The target is the Vps25 subunit of the ESCRT-II complex from Kipferlia bialata.

Target sequence: MSPSSASPPLTPSLQRVAEMRQRQTHLWGELVLRWCRHHNVKLLTVSEAASSDLFTNKDINRSLPRDAIVHVLDSLELTGHAEWEGDNKERCTVMWRSVSAWGDKVMQWANRTGYMGSIVTVSMIVDDEDDAKSELYGLESEILSKVLLHLFKQGRCDLVGYAPGQRVTGDTGVKFLTA

Starting minibinder: NLPLSQLPPPEREQVKKMRMLAALARLEELMEEALEAIKNARNAKSEAEYEAALEKAEKALDETEEMFRSN

Structure prediction before any mutation:
């Protein structure tokens, strides 16, 4: 006779396996972020990544299948470290820093370069020759737009030539404000 | 393992790249070991096989986390 009751929680055995799988997914996500940061890759294409040294290790004949790669990237999206482009799960913007942390990097750049209180274009932030090897160099315009709007909402910058509902473009002016 | 400061700048950058790639390769090996151990735990036919597989998975994941702290 089975005991009557509401559905029980997972058994201890199933719970341990599930916890290990979740822990592994998280660690894969951290590996992805570190790999992308090291290579300064901000846009990950799943088919290209699948054959890269991130998800393929020829020395042990290992390749992570597409479904597992997508699962890892879905987990990163849930934590704000990735964002899919479109609906086909192929192109994924990788944010090894949060929008807030990227904002801090942008403010550090403005302070280091002496641009605080001046108006610069969005293009100057990502194309500065002195920053050619920096993490800001080549930052995708869509990520930078999110970062600048975040700073704007915080009162840390003004956007010149911007109106609510408009897109931030490379020609948008940015005036970074001191606290 | 030579200190990076003892190499000319071009060789320094090449060694840094090779060391990062080696660290990533080791991390990927540990993640594969963990994946296989988790699979073995799910398919275990005895409690002893189950516990041995989970211990392997936990050890691989612990070592992975330690490598992340070191890098």
């Amino acid at each position: 006779m089975s005991p009557s009751s509401a559905s029980p929680p997972l058994t201890p055995s199933l719970q341990r396996v599930a916890e290990m799988r979740q822990r592994q997914t998280h660690l894969w996500g951290e590996l992805v972020l570190r790999w992308c940061r090291h290579h300064n890759v901000k846009l990950l294409t799943v088919s290209e990544a699948a054959s890269s040294d991130l998800f393929t290790n020829k020395d042990i004949n290992r390749s992570l299948p597409r479904d597992a790669i997508v699962h890892v990237l879905d987990s990163l999206e849930l934590t704000g470290h990735a964002e899919w482009e479109g609906d086909n799960k192929e192109r994924c913007t990788v944010m090894w820093r949060s929008v807030s942390a990227w904002g801090d990097k942008v403010m550090q750049w403005a302070n280091r370069t002496g641009y605080m209180g001046s108006i610069v274009t969005v293009s100057m932030i990502v194309d500065d020759e002195d920053d050619a090897k920096s993490e800001l160099y080549g930052l995708e315009s869509e990520i930078l737009s999110k970062v600048l709007l975040h700073l704007f909402k915080q009162g840390r910058c003004d956007l010149v030539g911007y109106a609510p509902g408009q897109r931030v473009t490379g020609d948008t002016g940015v005036k970074f404000l001191t606290a | 393992n030579l200190p990076l400061s003892q190499l000319p700048p071009p060789e320094r950058e090449q060694v840094k790249k090779m060391r990062m790639l080696a660290a990533l390769a080791r991390l990927e090996e540990l993640m594969e070991e963990a994946l296989e151990a988790i699979k073995n735990a799910r398919n275990a036919k005895s409690e002893a096989e189950y516990e041995a597989a989970l211990e392997k998975a936990e050890k691989a994941l612990d070592e992975t986390e330690e490598m992340f702290r070191s890098n």

All structures and binding outcomes here are computed predictions, with no affinity measurements behind them.

## Variant 1: Glu28→Met

With Glu28→Met in the binder's first helix, predicted affinity is essentially unchanged. The glutamate forms a salt bridge with target Arg62, whereas methionine rests against target Asp53 and Leu54. Binder Leu24 and Glu32 also lose some packing, so gains and losses may cancel. The starting design remains the parent.

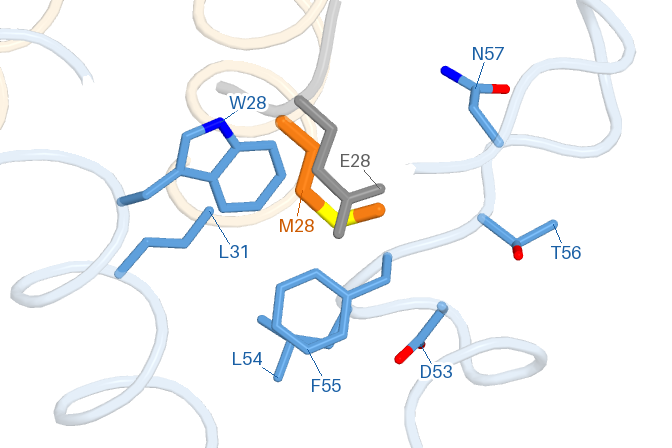
Glu28→Met near target Asp53 and Leu54, with the old side chain in gray, the new one in orange and target residues in blue. The close-ups each come from a single predicted structure, whose polar contacts are dashed; some don't hold up in repeat predictions, and the text doesn't count them.

## Variant 2: Met20→His + Met31→Val

Met20→His + Met31→Val ranks far lower than the parent and is dropped. In the first helix, binder Met20 touches target His38, while binder Met31 lies against target Gln24, Leu27 and Trp28 and makes a backbone hydrogen bond to that glutamine. The variant cannot be placed reliably on the target. Valine may be too short, but the histidine could also be responsible.

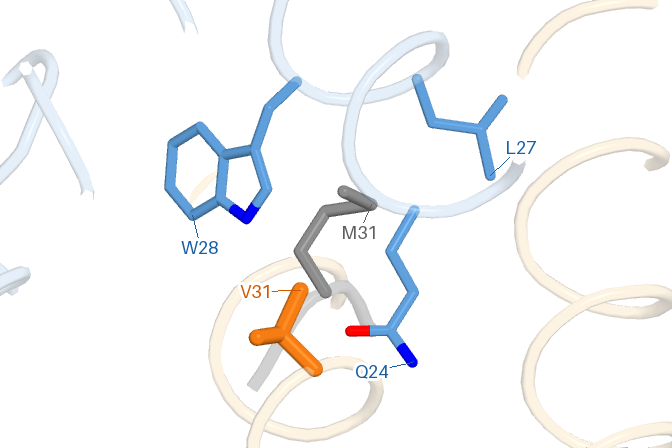
Met31→Val beside target Gln24, Leu27 and Trp28.

## Variant 3: Met31→Arg + Glu65→Asp

Met31→Arg + Glu65→Asp is predicted to bind much worse, so the parent stays. No dependable complex emerges. Arginine would bring a charge to the target's greasy Leu27 and Trp28. In the second helix, binder Glu65 pairs with target Arg23 and touches target Leu27, which a shorter aspartate might struggle to do. Either replacement could explain the loss.

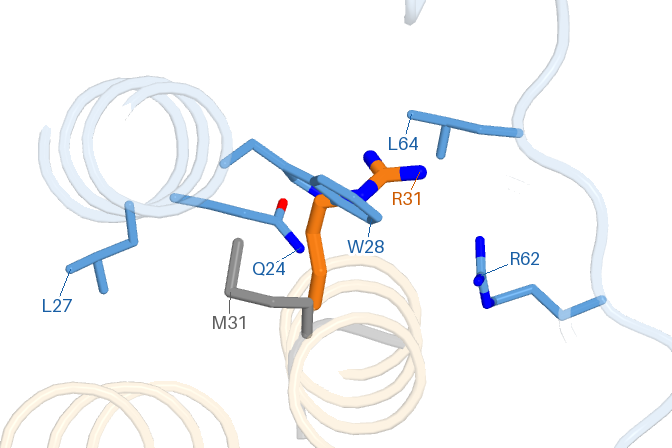
Met31→Arg, with the variant overlaid on the earlier design's pose, near target Gln24, Leu27 and Trp28.

## Variant 4: Leu27→Asn

Leu27→Asn scores far below the parent and is discarded. This first-helix leucine sits against target Leu31, and with asparagine the binding mode becomes uncertain. A short polar side chain that favors helices poorly may give up the packing while offering nothing in return.

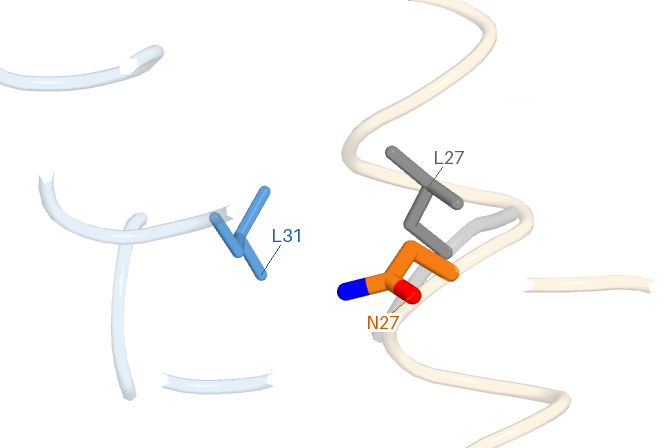
Leu27→Asn next to target Leu31.

## Variant 5: Ile38→Phe + Arg42→Ile

For Ile38→Phe + Arg42→Ile, predicted affinity decreases sharply, and neither replacement is kept. Along the first helix, binder Ile38 fits against target Met20, Arg21 and Gln24, and binder Arg42 sits near the like charge of target Arg21. Removing that repulsion seems harmless, which casts suspicion on the bulky phenylalanine, but there is no trustworthy model of the complex to settle it.

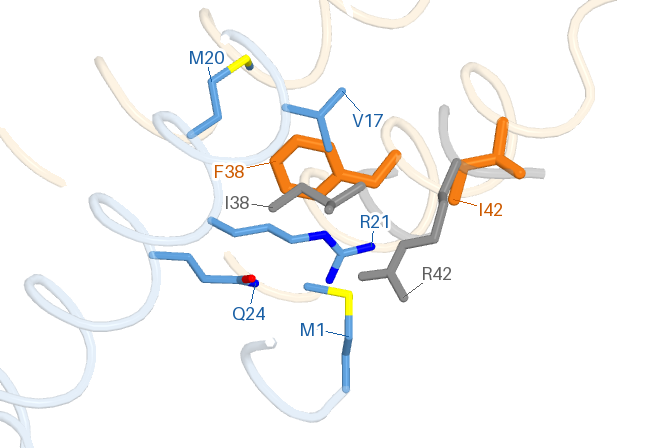
Ile38→Phe + Arg42→Ile near target Val17, Met20, Arg21 and Gln24.

## Variant 6: Leu24→His + Met31→Pro

Leu24→His + Met31→Pro ranks much lower, leaving the parent in place. Binder Leu24, in the first helix, makes hydrophobic contact with target Leu31 and Trp35. Histidine is more polar, and proline at 31 removes a backbone NH that the helix uses for hydrogen bonding. Both are plausible reasons why no convincing bound arrangement appears.

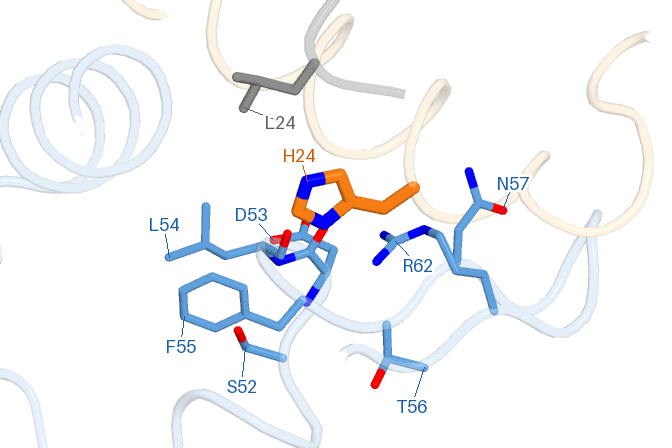
Leu24→His, with the variant overlaid on the earlier design's pose, near the target stretch from Ser52 to Asn57.

## Variant 7: Leu61→Phe + Phe68→Leu

Leu61→Phe + Phe68→Leu is predicted to bind far worse and is set aside. In the second helix, binder Leu61 nestles among target Met20, Arg23, Gln24 and Leu27. Binder Phe68 covers target Leu27, Glu30, Leu31 and Arg34, with a backbone hydrogen bond to the arginine. The swap preserves composition yet leaves the docking unresolved, suggesting that shape matters at one or both sites.

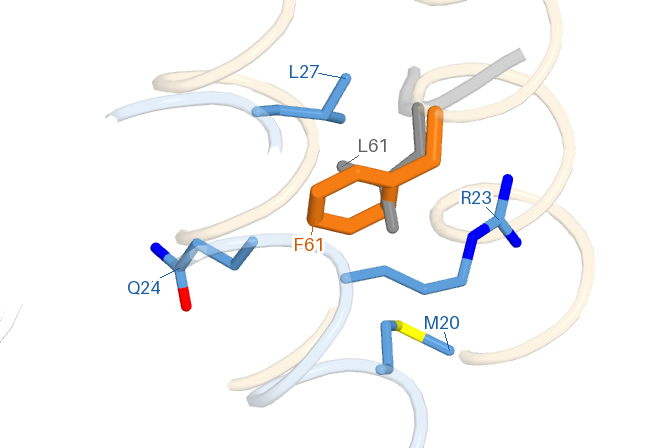
Leu61→Phe among target Met20, Arg23, Gln24 and Leu27.

## Variant 8: Arg42→Glu

With Arg42→Glu, predicted affinity increases, and this variant becomes the parent. The binder's arginine places a positive charge beside target Arg21. Glutamate forms a salt bridge there instead and also leans on target Val17. Turning repulsion into attraction is the likely source of the gain.

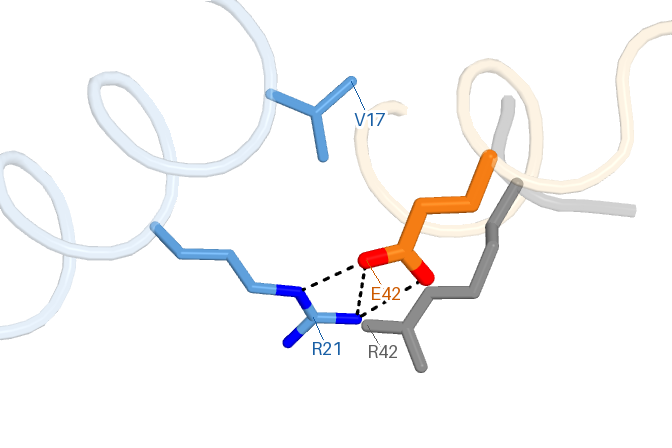
Arg42→Glu beside target Val17 and Arg21.

## Variant 9: Leu27→Glu + Ile38→Val

Leu27→Glu + Ile38→Val scores level with the new parent and is not adopted. Binder Glu27 trades the leucine's contact with target Leu31 for a salt bridge to target Arg34. Binder Val38 keeps target Met20 and Arg21 but no longer reaches Gln24.

Elsewhere, binder Leu24 and Glu32 gain packing, Thr64 loses it, and Met31 and Phe68 lose their backbone hydrogen bonds. Glutamate may be tolerated where asparagine is not because it suits a helix and finds a charged partner, though the valine clouds the comparison.

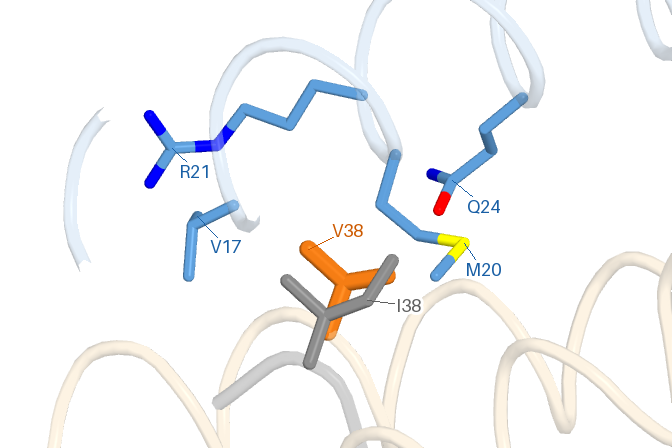
Ile38→Val near target Met20, Arg21 and Gln24.

## Variant 10: Lys39→Glu

Lys39→Glu ranks about the same as the parent, which is retained. Both lysine and glutamate at this first-helix position only graze target Arg21. Unlike binder residue 42, it seems too peripheral for a charge reversal to pay.

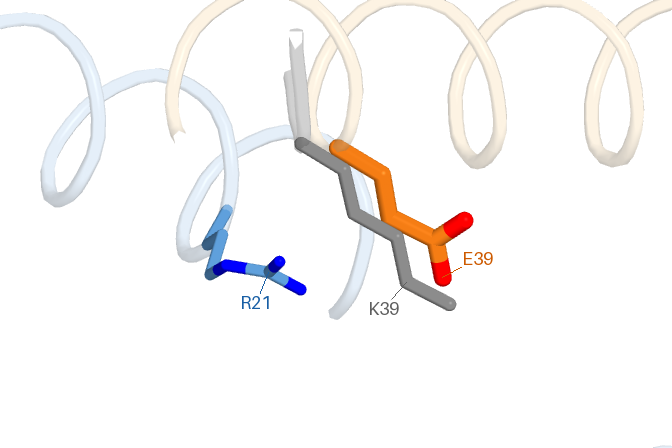
Lys39→Glu near target Arg21.

## Variant 11: Glu58→Ser + Thr64→Val

Glu58→Ser + Thr64→Val is predicted to bind better and takes over as the parent. Both sites are in the second helix. Binder Glu58 lies against target Met20, whereas serine hydrogen-bonds to target Arg23. Valine keeps the threonine's contact with target Leu27 but has a methyl in place of the hydroxyl. Each replacement plausibly takes a polar group away from a hydrophobic neighbor, and the credit cannot be divided between them.

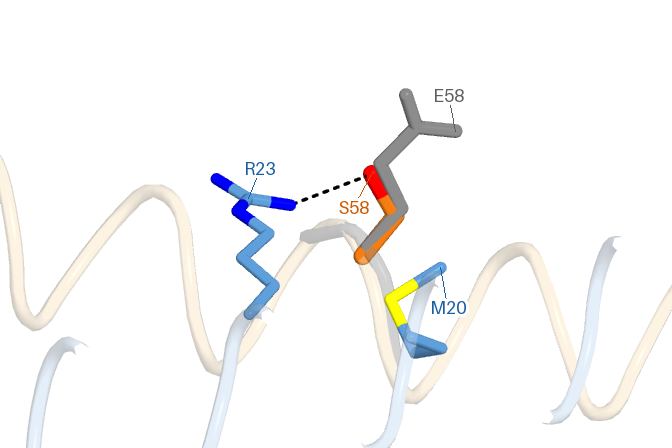
Glu58→Ser beside target Met20 and Arg23.

## Variant 12: Lys17→Arg

Lys17→Arg leaves predicted affinity about where it was and is not carried forward. The first-helix lysine just brushes target His38, and arginine makes no consistent contact. With the charge conserved at the edge of the interface, little seems to be at stake.

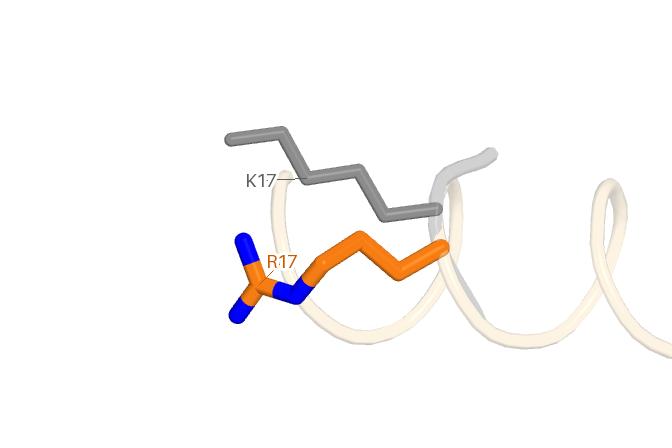
Lys17→Arg, with the old binder overlaid on the new pose and no target residue close enough to draw.

## Variant 13: Leu61→Ile

Leu61→Ile scores far below the parent and is rejected. Isoleucine still touches target Met20, Arg23 and Leu27 but loses Gln24. Binder Ser58 also loses its hydrogen bond to target Arg23, and binder Lys39 comes near the like charge of target Arg62. These shifts do not fully explain so large a drop. Branching closer to the backbone may spoil a snug fit, a sensitivity to shape that would also accord with variant 7.

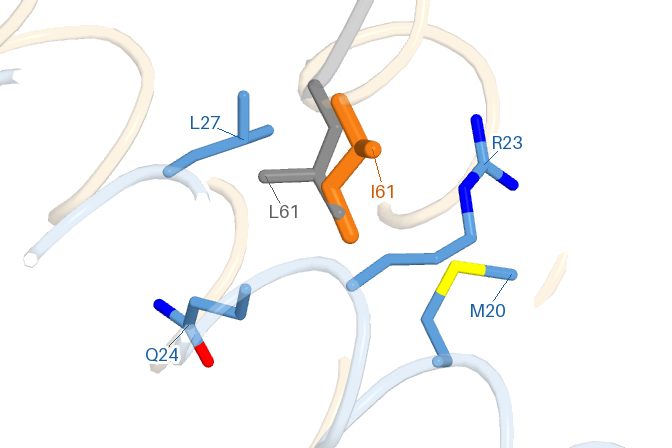
Leu61→Ile among target Met20, Arg23, Gln24 and Leu27.

## Variant 14: Lys39→Glu

On the current parent, Lys39→Glu again makes no real difference to the ranking and is left out. Either side chain has only marginal contact with target Arg21. A salt bridge appears between binder Glu28 and target Arg62, with no evident benefit.

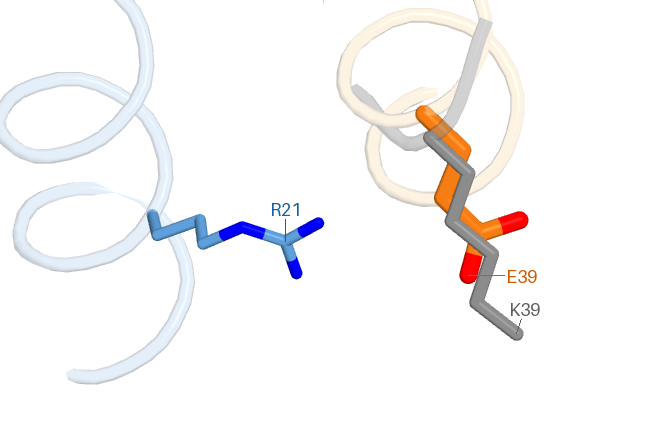
Lys39→Glu close to target Arg21.

## Variant 15: Lys17→Arg + Phe68→Met

Lys17→Arg + Phe68→Met is predicted to bind about as well as the parent, which stays. Binder residue 17 hardly meets target His38 in either form. Methionine at 68 loses target Leu27 but retains Glu30, Leu31 and Arg34, including the backbone hydrogen bond. A long, flexible hydrophobic chain can apparently stand in for the ring.

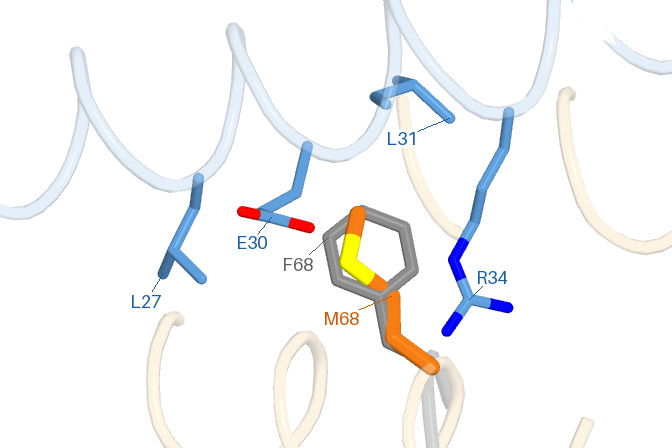
Phe68→Met against target Leu27, Glu30, Leu31 and Arg34.

## Variant 16: Glu32→Asp

Glu32→Asp scores on a par with the parent and is not kept. In the parent, this first-helix glutamate both rests on target Arg62 and forms a salt bridge with it. Aspartate does the same and also touches target Ile60, so this loop seems to accept either length of acid.

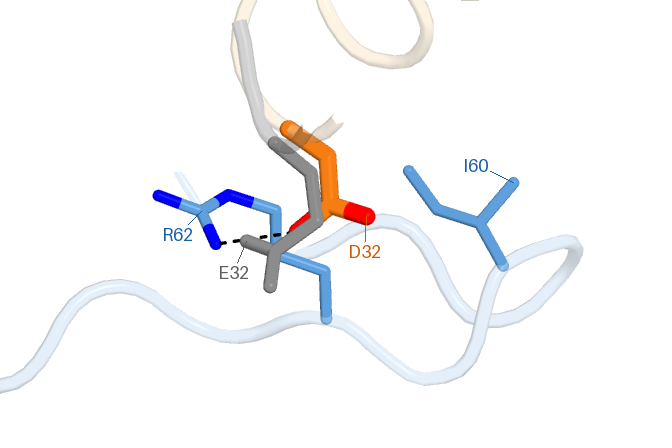
Glu32→Asp beside target Ile60 and Arg62.

## Variant 17: Met31→Leu

With Met31→Leu, predicted affinity holds roughly steady, so the parent stands. Leucine stops packing against target Gln24 but preserves the backbone hydrogen bond to it and the contacts with target Leu27 and Trp28. Its similar size and hydrophobicity probably explain the tolerance. Binder Ser58 exchanges its hydrogen bond to target Arg23 for contact with target Met20, suggesting that this bond is dispensable.

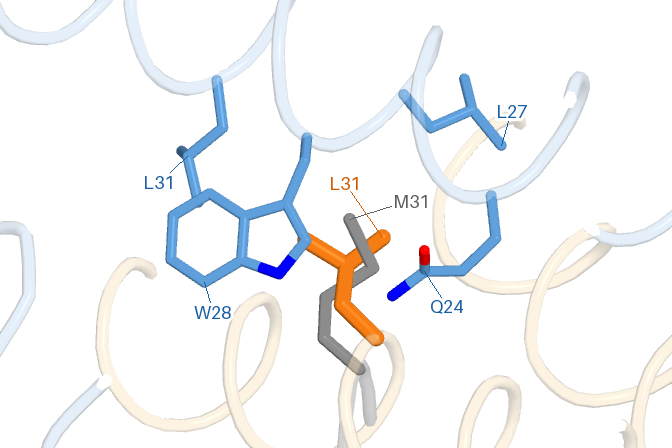
Met31→Leu beside target Gln24, Leu27, Trp28 and Leu31.

## What the target wants

The best design is variant 11, carrying Arg42→Glu + Glu58→Ser + Thr64→Val. It ranks far higher than the starting design, and its interface is predicted with confidence.

Final minibinder: NLPLSQLPPPEREQVKKMRMLAALARLEELMEEALEAIKNAENAKSEAEYEAALEKASKALDEVEEMFRSN

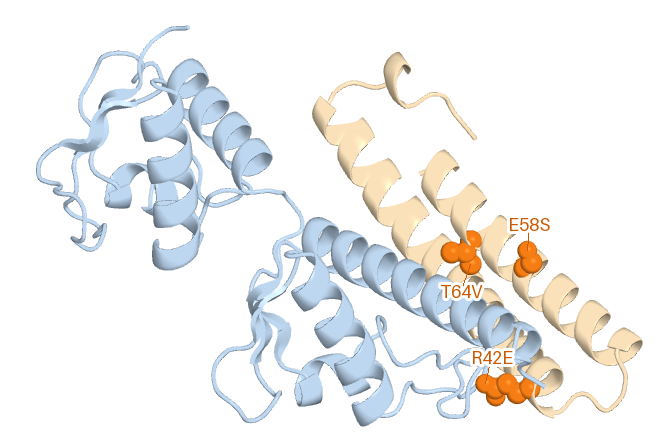
The final complex, with the target in pale blue, the binder in pale orange and side chains that differ from the start as orange spheres.

The predictions favor two binder helices that lay well-fitted hydrophobic side chains along the target helix bearing Met20, Gln24, Leu27 and Leu31. Binder position 61 appears to need leucine, since even isoleucine is costly. There is more latitude at 31 (methionine or leucine) and 68 (phenylalanine or methionine), and probably at 38 (isoleucine or valine). Binder position 27 takes leucine or, in the one pairing tried, a glutamate that reaches target Arg34. Serine at 58 and valine at 64 are favored as a pair.

Around this core, the models favor acids facing the target's arginines. The clearest case is binder Glu42 opposite target Arg21, and either acid serves at binder position 32 opposite target Arg62. Binder Glu51 pairs with target Arg16, and binder Asp62 and Glu65 with target Arg23, though none of these is tested alone. The replacements tried at binder positions 17, 28 and 39 change little.

The predictions argue against arginine at binder position 42, asparagine at 27 and isoleucine at 61. Valine, arginine or proline at 31 and phenylalanine at 38 or 61 also deserve caution, although each appears only alongside another replacement that may share the blame.